The target is a bacterial ubiquitin-like domain-containing protein.

Target sequence: MAKITVRLYTTLKEKVGRGKVELEAKNVADALEELREQFGTKFTDQLYDPSGKIKNYYILLLSGHTVDKEEIKKTKVKEGDILHIFPPIAGG

Starting antibody Fv, with heavy (HC) and light (LC) chains each numbered sequentially: VH: EVQLVQSGAEVKKPGESLKISCKGSGYTDDVYLIGWVRQMPGKGLEWMGIIIVEISLIRYSPSFQGQVTISADKSITTAYLQWSSLKASDTAMYYCARVNLDTTSATVDLWGQGTLVTVSS VL: DIVMTQTPLSSPVTLGQPASISCRSSQSLVNSNGIIYLSWLQQRPGQPPRLLIYEASKRFSGVPDRFSGSGAGTDFTLKISRVEAEDVGVYYCMQTFQLPYTFGGGTKVEIK

Modelled complex:
């Protein structure tokens, strides 16, 4: 388990109510599960499509590297990592 | 304090290449979104395109697609605007600007000082 | 592209009197959560633009309270309650609802 920061932006930040969430996780999938447990549908309705997959236009960045959405369980996190859940560039 | 500092004014001839820069300072652990804006002499503002510096993801305005190249060097938090062959009609002031995603709407909240580009024979 | 239409093109104002600038977008700038993607910029002579108002009505840090914004949907207004000499310049509305971002044509405020 490592202490990491998750950064949320625009609509996701607004729905969750904050732009930074500190949590402990072992990998990216674990971090997303912690967010789901803490924020519920406010988080999941924005990030996931109806099939339960991360919406195609979100980008996950872990300390400067793009995270493959199919590899989130295998993508380990380190102490002090920052996970960005990055929205589309356009706001609307 | 966050600042955007642009490279100095340029005087060029038609057909020459040019690369101008926009360096961010005061950013730590955040993703940079930098847009480029043209202002032709005596005219209004035109959005040229935007880059996510961290991953070099670029979105051009349609009228500028293929006319300029936007790029970045994330190691020095710098965005670039580049022409392979300048035209006299490229004479303008060019601004870089930050798109801030920490607001509830995407907000352009910080502007560079501008780079005047003059292209004349 | 979203077309942003500003009126008037020029607004000469007696010092100390109010000014009002209108901006209309070709489509709604409001998302499903009620967030308004409309900003107002000021460009003083010889200077870069600076942000005055975001989300239609929120003053940016350091902006005097004589500047106020209002509106929703497609019709927006910037008001200066008492114009000062330092308010001379060109004012632009700007939308960030969709790419490409677009600006109004500008309104020149000057002292008459």
């Amino acid at each position: 388990m490592a202490k990491i920061t998750v950064r949320l932006y625009t609509t996701l930040k607004e729905k969750v109510g904050r732009g930074k969430v500190e949590l402990e996780a072992k990998n990216v999938a674990d971090a997303l599960e912690e967010l789901r447990e803490q924020f519920g549908t406010k988080f999941t309705d924005q990030l996931y499509d109806p099939s339960g997959k991360i919406k195609n236009y979100y980008i996950l960045l872990l300390s400067g590297h793009t995270v493959d959405k199919e590899e989130i369980k295998k993508t380990k996190v380190k102490e002090g990592d920052i996970l960005h859940i990055f929205p589309p560039i356009a706001g609307g | 304090e966050v600042q955007l500092v642009q490279s100095g004014a340029e005087v060029k001839k038609p057909g020459e290449s040019l690369k101008i820069s926009c360096k961010g300072s005061g950013y730590t652990d955040d993703v940079y979104l930098i847009g480029w804006v043209r202002q032709m002499p005596g005219k209004g503002l035109e959005w040229m395109g935007i880059i996510i510096v961290e991953i070099s993801l670029i979105r051009y305005s349609p009228s500028f697609q293929g006319q300029v190249t936007i790029s970045a060097d994330k190691s020095i938090t710098t965005a670039y605007l580049q022409w392979s062959s300048l035209k006299a009609s490229d004479t303008a002031m060019y601004y870089c600007a930050r798109v801030n995603l920490d607001t509830t709407s995407a907000t352009v909240d910080l502007w560079g000082q501008g780079t005047l580009v003059t292209v004349s024979s | 592209d979203i077309v942003m239409t500003q009126t008037p093109l020029s607004s000469p104002v007696t010092l100390g009197q109010p000014a009002s600038i209108s901006c209309r977008s070709s489509q709604s700038l409001v998302n499903s959560n009620g967030i308004i993607y409309l900003s107002w910029l000021q460009q003083r002579p010889g200077q870069p633009p600076r942000l005055l108002i975001y989300e239609a009505s929120k003053r940016f840090s350091g902006v005097p309270d004589r500047f106020s914004g209002s509106g929703a949907g497609t019709d927006f207004t910037l008001k200066i309650s008492r114009v000062e000499a330092e308010d001379v310049g060109v004012y632009y509305c700007m939308q960030t609802f969709q790419l490409p971002y677009t600006f109004g044509g500008g309104t020149k405020v000057e002292i008459k």

All structures and binding outcomes described here are computed, not measured.

## Variant 1: HC 52, LC 31

Mutating HC Ile52 to Phe and LC Asn31 to Tyr is expected to reduce affinity. Ile52, in CDR-H2, originally rests against target Ile89, while Asn31, in CDR-L1, grazes target Thr11 and Gly91. The rings may be too bulky, but the variant cannot be placed reliably enough to tell.

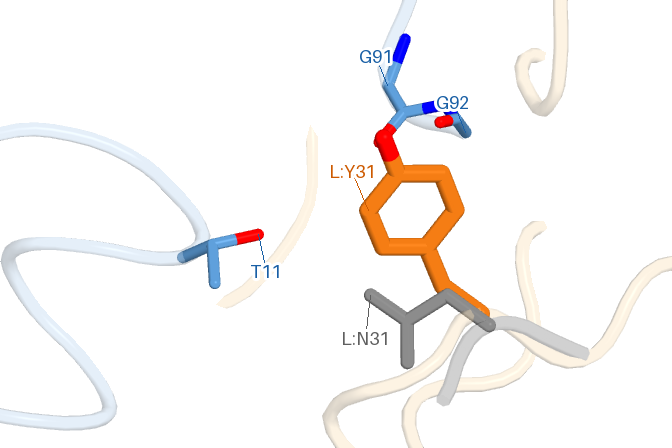
LC Asn31 (gray) to Tyr (orange), overlaid on the earlier pose beside target Thr11, Gly91 and Gly92 (blue). Only one of the repeated predictions is pictured each time, with dashes for its possible hydrogen bonds; the discussion ignores those that don't recur across predictions.

## Variant 2: HC 30

With HC Asp30 to Glu in CDR-H1, the modelled interaction is essentially unchanged. The salt bridge to target Arg7 disappears although the charge is conserved. New packing may compensate: HC Val31 meets target Leu61, and HC Asp102 meets target Tyr9.

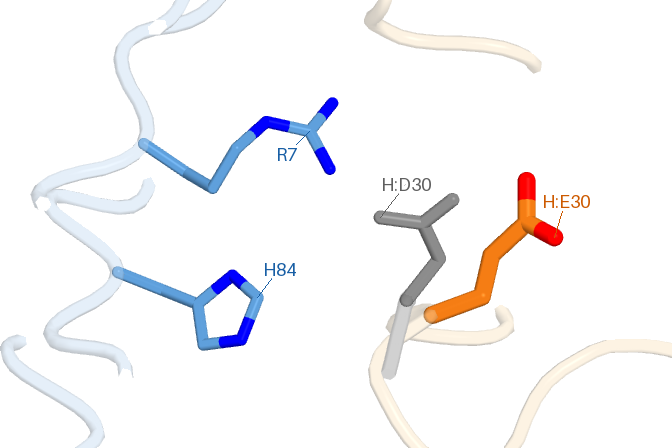
HC Asp30 to Glu, with target Arg7 and His84.

## Variant 3: HC 54, LC 33

HC Glu54 to Ser with LC Asn33 to Arg is computed to be neutral. Either residue at HC 54 only brushes target Leu61 and Gly64. In CDR-L1, Arg33 trades hydrogen bonds to target Glu14 and Lys15 for packing against Thr11 and Lys15, bringing two positive charges close. The starting design remains the current lead.

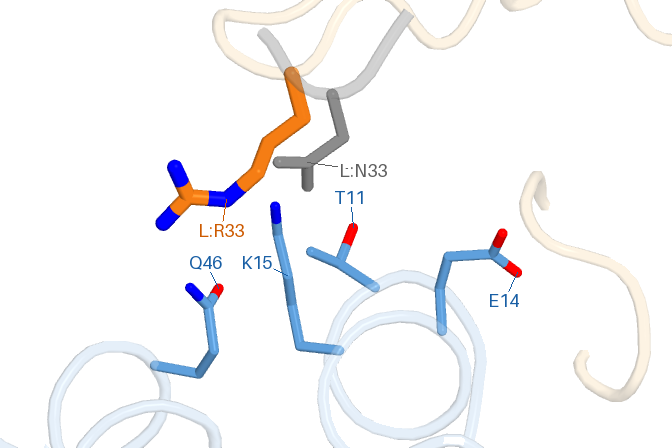
LC Asn33 to Arg, with target Thr11, Glu14, Lys15 and Gln46.

## Variant 4: HC 106

The modelled interaction gets stronger with HC Ala106 to Pro, and this variant becomes the current lead. Alanine has no stable contact, whereas proline lightly touches target Pro88, Ile89 and Ala90. Because proline restricts the backbone, it may also help hold CDR-H3 in a suitable shape.

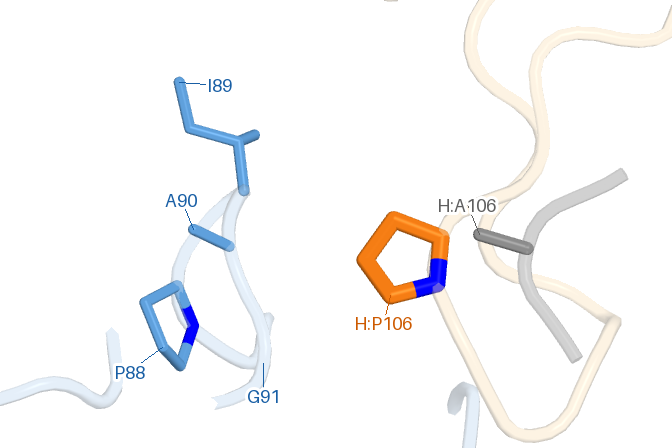
HC Ala106 to Pro, with target Pro88 through Gly91.

## Variant 5: HC 50, HC 55

Combining HC Ile50 to Asp and HC Ile55 to Phe in CDR-H2 is computed to be unfavorable. Phe55 keeps the contact with target Leu61 and adds Gly64, His84 and Phe86, but Asp50 loses hold of target Ile89. HC Arg59 and Leu101 pick up contacts with Ile89, the latter leaving target Pro87. Placing a charge near a hydrophobic side chain plausibly outweighs the gains.

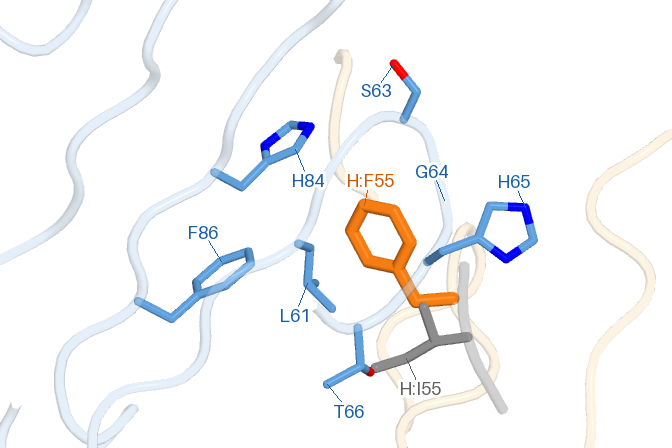
HC Ile55 to Phe, with target Leu61, Gly64, His84 and Phe86.

## Variant 6: HC 50, HC 102

A variant carrying HC Ile50 to Phe and HC Asp102 to Glu is expected to be a weaker binder. Phe50 still lies against target Ile89. Glu102, in CDR-H3, retains salt bridges to target Arg7 and Lys13 and adds a backbone hydrogen bond with Lys13. HC Leu101, however, loses target Pro87, perhaps because the larger ring disturbs nearby packing.

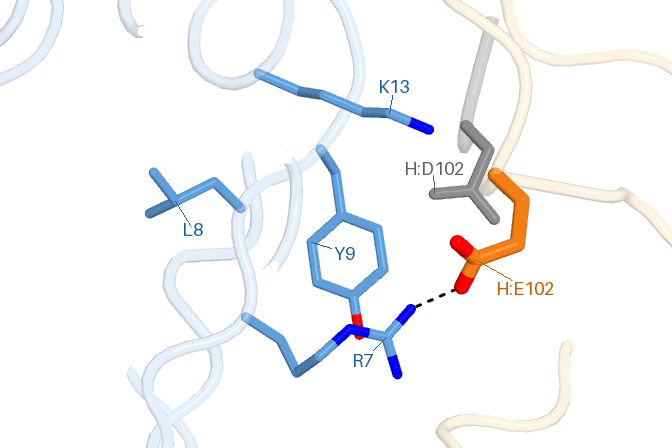
HC Asp102 to Glu, with target Arg7, Tyr9 and Lys13.

## Variant 7: HC 101, LC 31

HC Leu101 to Asn with LC Asn31 to Ser is expected to reduce affinity sharply. In the current lead, Leu101 nestles among target Tyr9, Thr10, Phe86 and Pro87, with a main-chain hydrogen bond to Thr10, while Asn31 merely skims target Gly91. The variant yields no reliable pose, but losing a hydrophobic anchor in CDR-H3 is the likely cause.

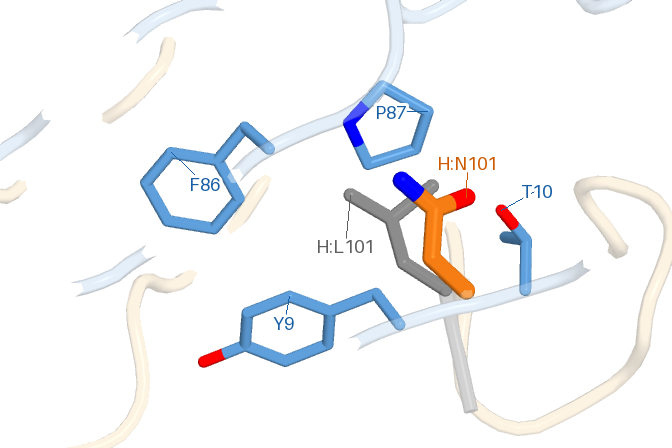
HC Leu101 to Asn, overlaid on the earlier pose beside target Tyr9, Thr10, Phe86 and Pro87.

## Variant 8: LC 97, LC 101

Predicted affinity holds steady with LC Phe97 to Asn and LC Tyr101 to Met in CDR-L3, and neither is kept. Position 97 gives up packing against target Gly92, and its backbone hydrogen bond moves from Gly92 to Gly91. Met101 retains a glancing contact with target Ile89 in place of tyrosine's hydrogen bond. Neither aromatic ring appears essential.

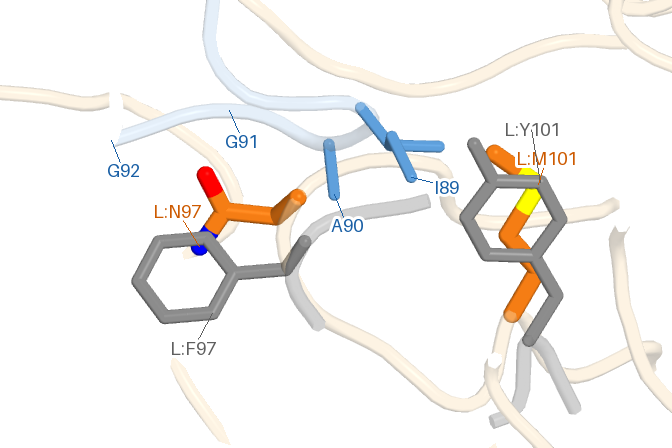
LC Phe97 to Asn and Tyr101 to Met, with target Ile89 through Gly92.

## Variant 9: HC 103, HC 104

HC Thr103 to Ile and HC Thr104 to Ser, in CDR-H3, are together computed to be neutral, so the current lead stands. Position 103 still just reaches target Thr10. Ser104 replaces several faint contacts with a hydrogen bond to target Glu14, which may be worth little in competition with water.

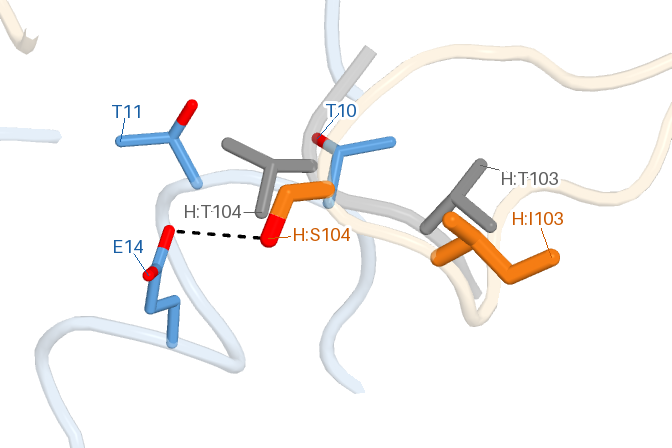
HC Thr103 to Ile and Thr104 to Ser, with target Thr10, Thr11 and Glu14.

## Variant 10: HC 54, LC 37

The modelled interaction gets weaker with HC Glu54 to Arg and LC Tyr37 to Thr. Arg54 sits more loosely against target Gly64, while Thr37, in CDR-L1, preserves packing against target Gly91. Other binder residues gain contacts with target Gly91 and Thr11, but HC Leu101 parts from target Phe86, possibly the costlier change.

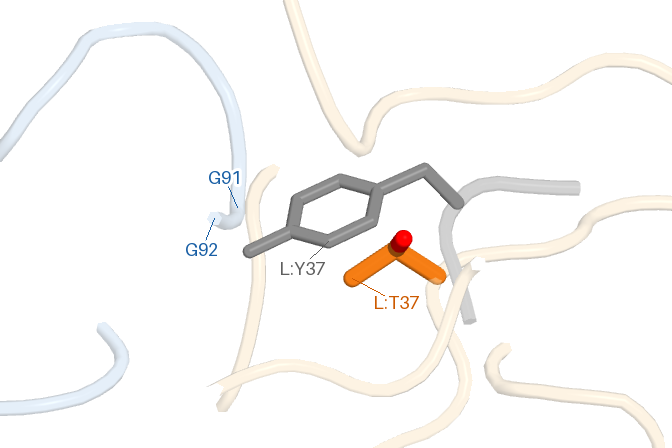
LC Tyr37 to Thr, with target Gly91 and Gly92.

## Variant 11: HC 59, LC 37

Pairing HC Arg59 to Ala with LC Tyr37 to Lys is computed to be unfavorable. A faint CDR-H2 contact with target Ile89 vanishes, as does the tyrosine's packing against target Gly91. The disruption seems to spread: HC Asp102 loses its salt bridge to target Lys13, and LC Phe97 its packing against target Gly92.

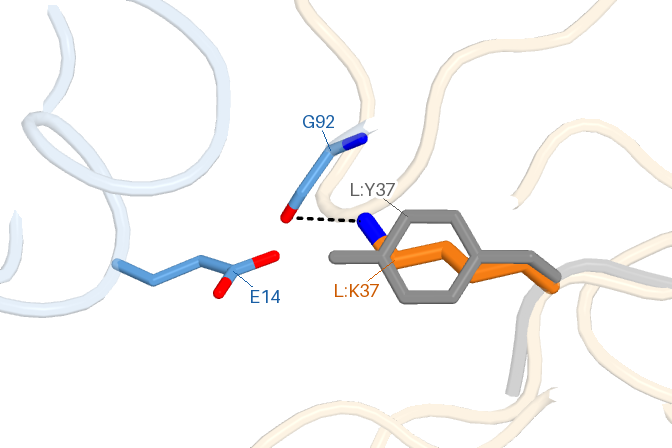
LC Tyr37 to Lys, with the earlier binder overlaid on the new pose beside target Glu14 and Gly92.

## Variant 12: HC 57, LC 101

HC Leu57 to Val with LC Tyr101 to Asn is expected to give a weaker binder. Val57, in CDR-H2, no longer grazes target Ile59, and Asn101 appears too short to reach the backbone of target Ile89. HC Leu101 also loses target Thr10 and Pro87. Since methionine is tolerated at LC 101, reach may matter more there than the hydrogen bond.

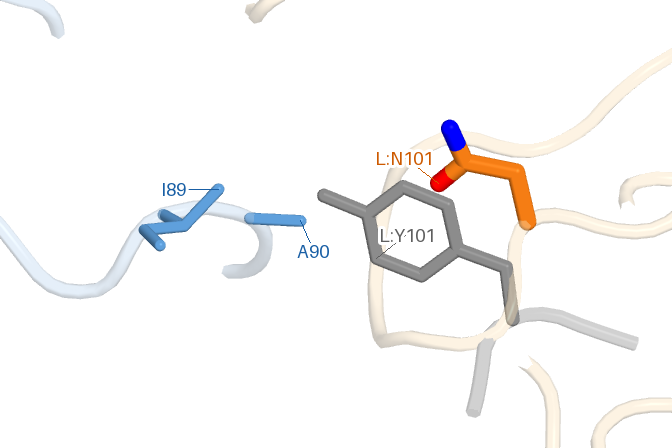
LC Tyr101 to Asn, with target Ile89 and Ala90.

## Variant 13: HC 102, LC 31

Together, HC Asp102 to Glu and LC Asn31 to Asp are expected to enhance affinity, and both enter the current lead. Glu102 keeps the salt bridges to target Arg7 and Lys13, adding packing against Tyr9 and a backbone hydrogen bond with Lys13. Asp31 loses a marginal contact with target Gly91. Glutamate's extra methylene may improve the fit, which would implicate Phe50 in variant 6, but neither mutation is tested alone.

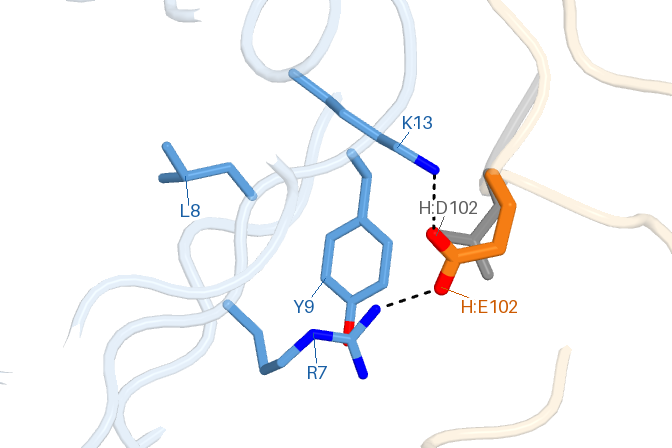
HC Asp102 to Glu, with target Arg7, Leu8, Tyr9 and Lys13.

## Variant 14: HC 29, HC 101

The modelled interaction gets much weaker with HC Asp29 to Ser and HC Leu101 to Pro. Position 29, in CDR-H1, has no stable contact either way. Pro101 only skims target Tyr9 and Thr10 and abandons Phe86 and Pro87. The main-chain hydrogen bond to Thr10 also goes, consistent with proline's lack of an amide hydrogen.

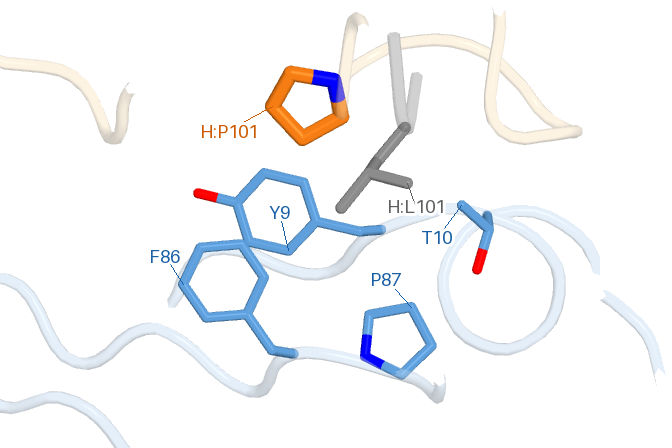
HC Leu101 to Pro, with target Tyr9, Thr10, Phe86 and Pro87.

## Variant 15: HC 54, HC 102

Mutating HC Glu54 to Asn and HC Glu102 to Asp is expected to reduce affinity. Asn54 loosens the contact with target Gly64. Asp102 preserves both salt bridges but no longer lies against target Tyr9. This again suggests that length matters alongside charge at HC 102, although either mutation could be responsible.

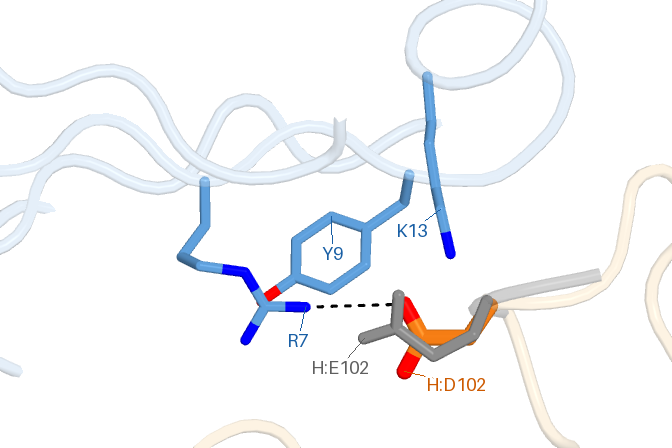
HC Glu102 to Asp, with target Arg7, Tyr9 and Lys13.

## Variant 16: LC 97

LC Phe97 to Met leaves predicted affinity about the same and is not retained. Both residues form a main-chain hydrogen bond with target Gly91, which probably explains why the side chain matters little.

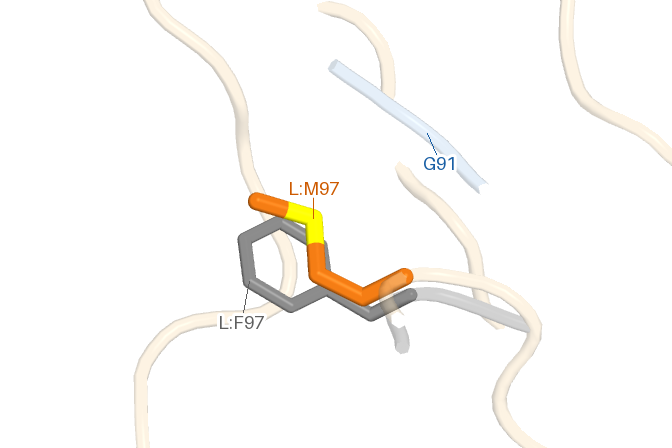
LC Phe97 to Met, with target Gly91.

## Variant 17: HC 32, LC 35

With HC Tyr32 to Ala and LC Ile35 to Val, the variant is expected to be a stronger binder and becomes the current lead. Position 32, in CDR-H1, has no stable contact before or after, while Val35, in CDR-L1, newly brushes target Thr11. Elsewhere, HC Ile52 gains packing against target Ile89, and HC Thr104 against target Thr11. The smaller side chains may act indirectly, letting neighboring loops settle closer.

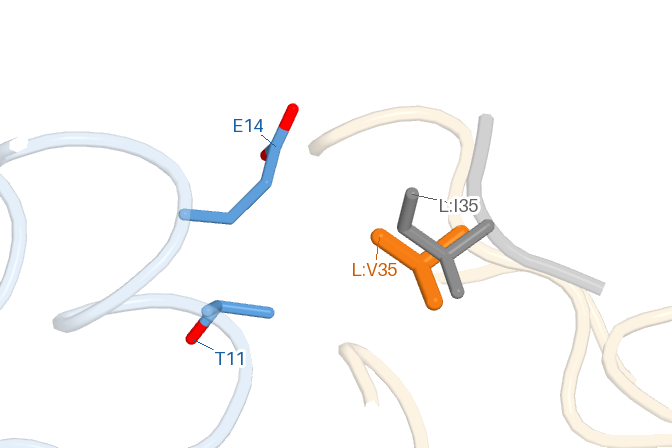
LC Ile35 to Val, with target Thr11 and Glu14.

## What the predictions favor

The best design overall is variant 17: VH: EVQLVQSGAEVKKPGESLKISCKGSGYTDDVALIGWVRQMPGKGLEWMGIIIVEISLIRYSPSFQGQVTISADKSITTAYLQWSSLKASDTAMYYCARVNLETTSPTVDLWGQGTLVTVSS VL: DIVMTQTPLSSPVTLGQPASISCRSSQSLVDSNGVIYLSWLQQRPGQPPRLLIYEASKRFSGVPDRFSGSGAGTDFTLKISRVEAEDVGVYYCMQTFQLPYTFGGGTKVEIK

It carries HC Tyr32 to Ala, Asp102 to Glu and Ala106 to Pro, plus LC Asn31 to Asp and Ile35 to Val. It is expected to be a much stronger binder than the starting design, with moderate confidence in the modelled interface.

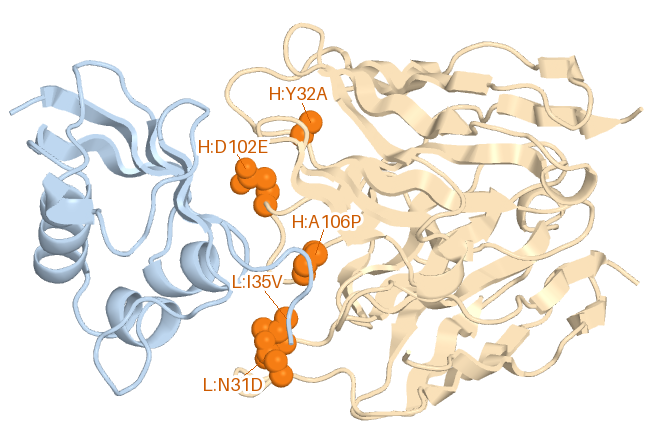
The final complex, with the target pale blue, the binder pale orange and mutated side chains as orange spheres.

The predictions favor a binder anchored by CDR-H3. Leucine at HC 101 fits among target Tyr9, Thr10, Phe86 and Pro87, with its backbone free to hydrogen bond. An acid at HC 102, apparently best as glutamate, bridges target Arg7 and Lys13, and proline suits HC 106. Hydrophobic residues at HC 31, 33, 52 and 55 and LC 99 cover target Leu61, Phe86 and Ile89. LC Tyr37 and the CDR-L3 backbone hold the target's terminal glycines, with latitude in the side chain at LC 97.

Above all, the predictions argue against asparagine or proline at HC 101. They also disfavor aspartate or aromatic bulk at HC 50, phenylalanine at HC 52, lysine or threonine at LC 37, and a short polar residue at LC 101, though each of these cautions rests on paired mutations.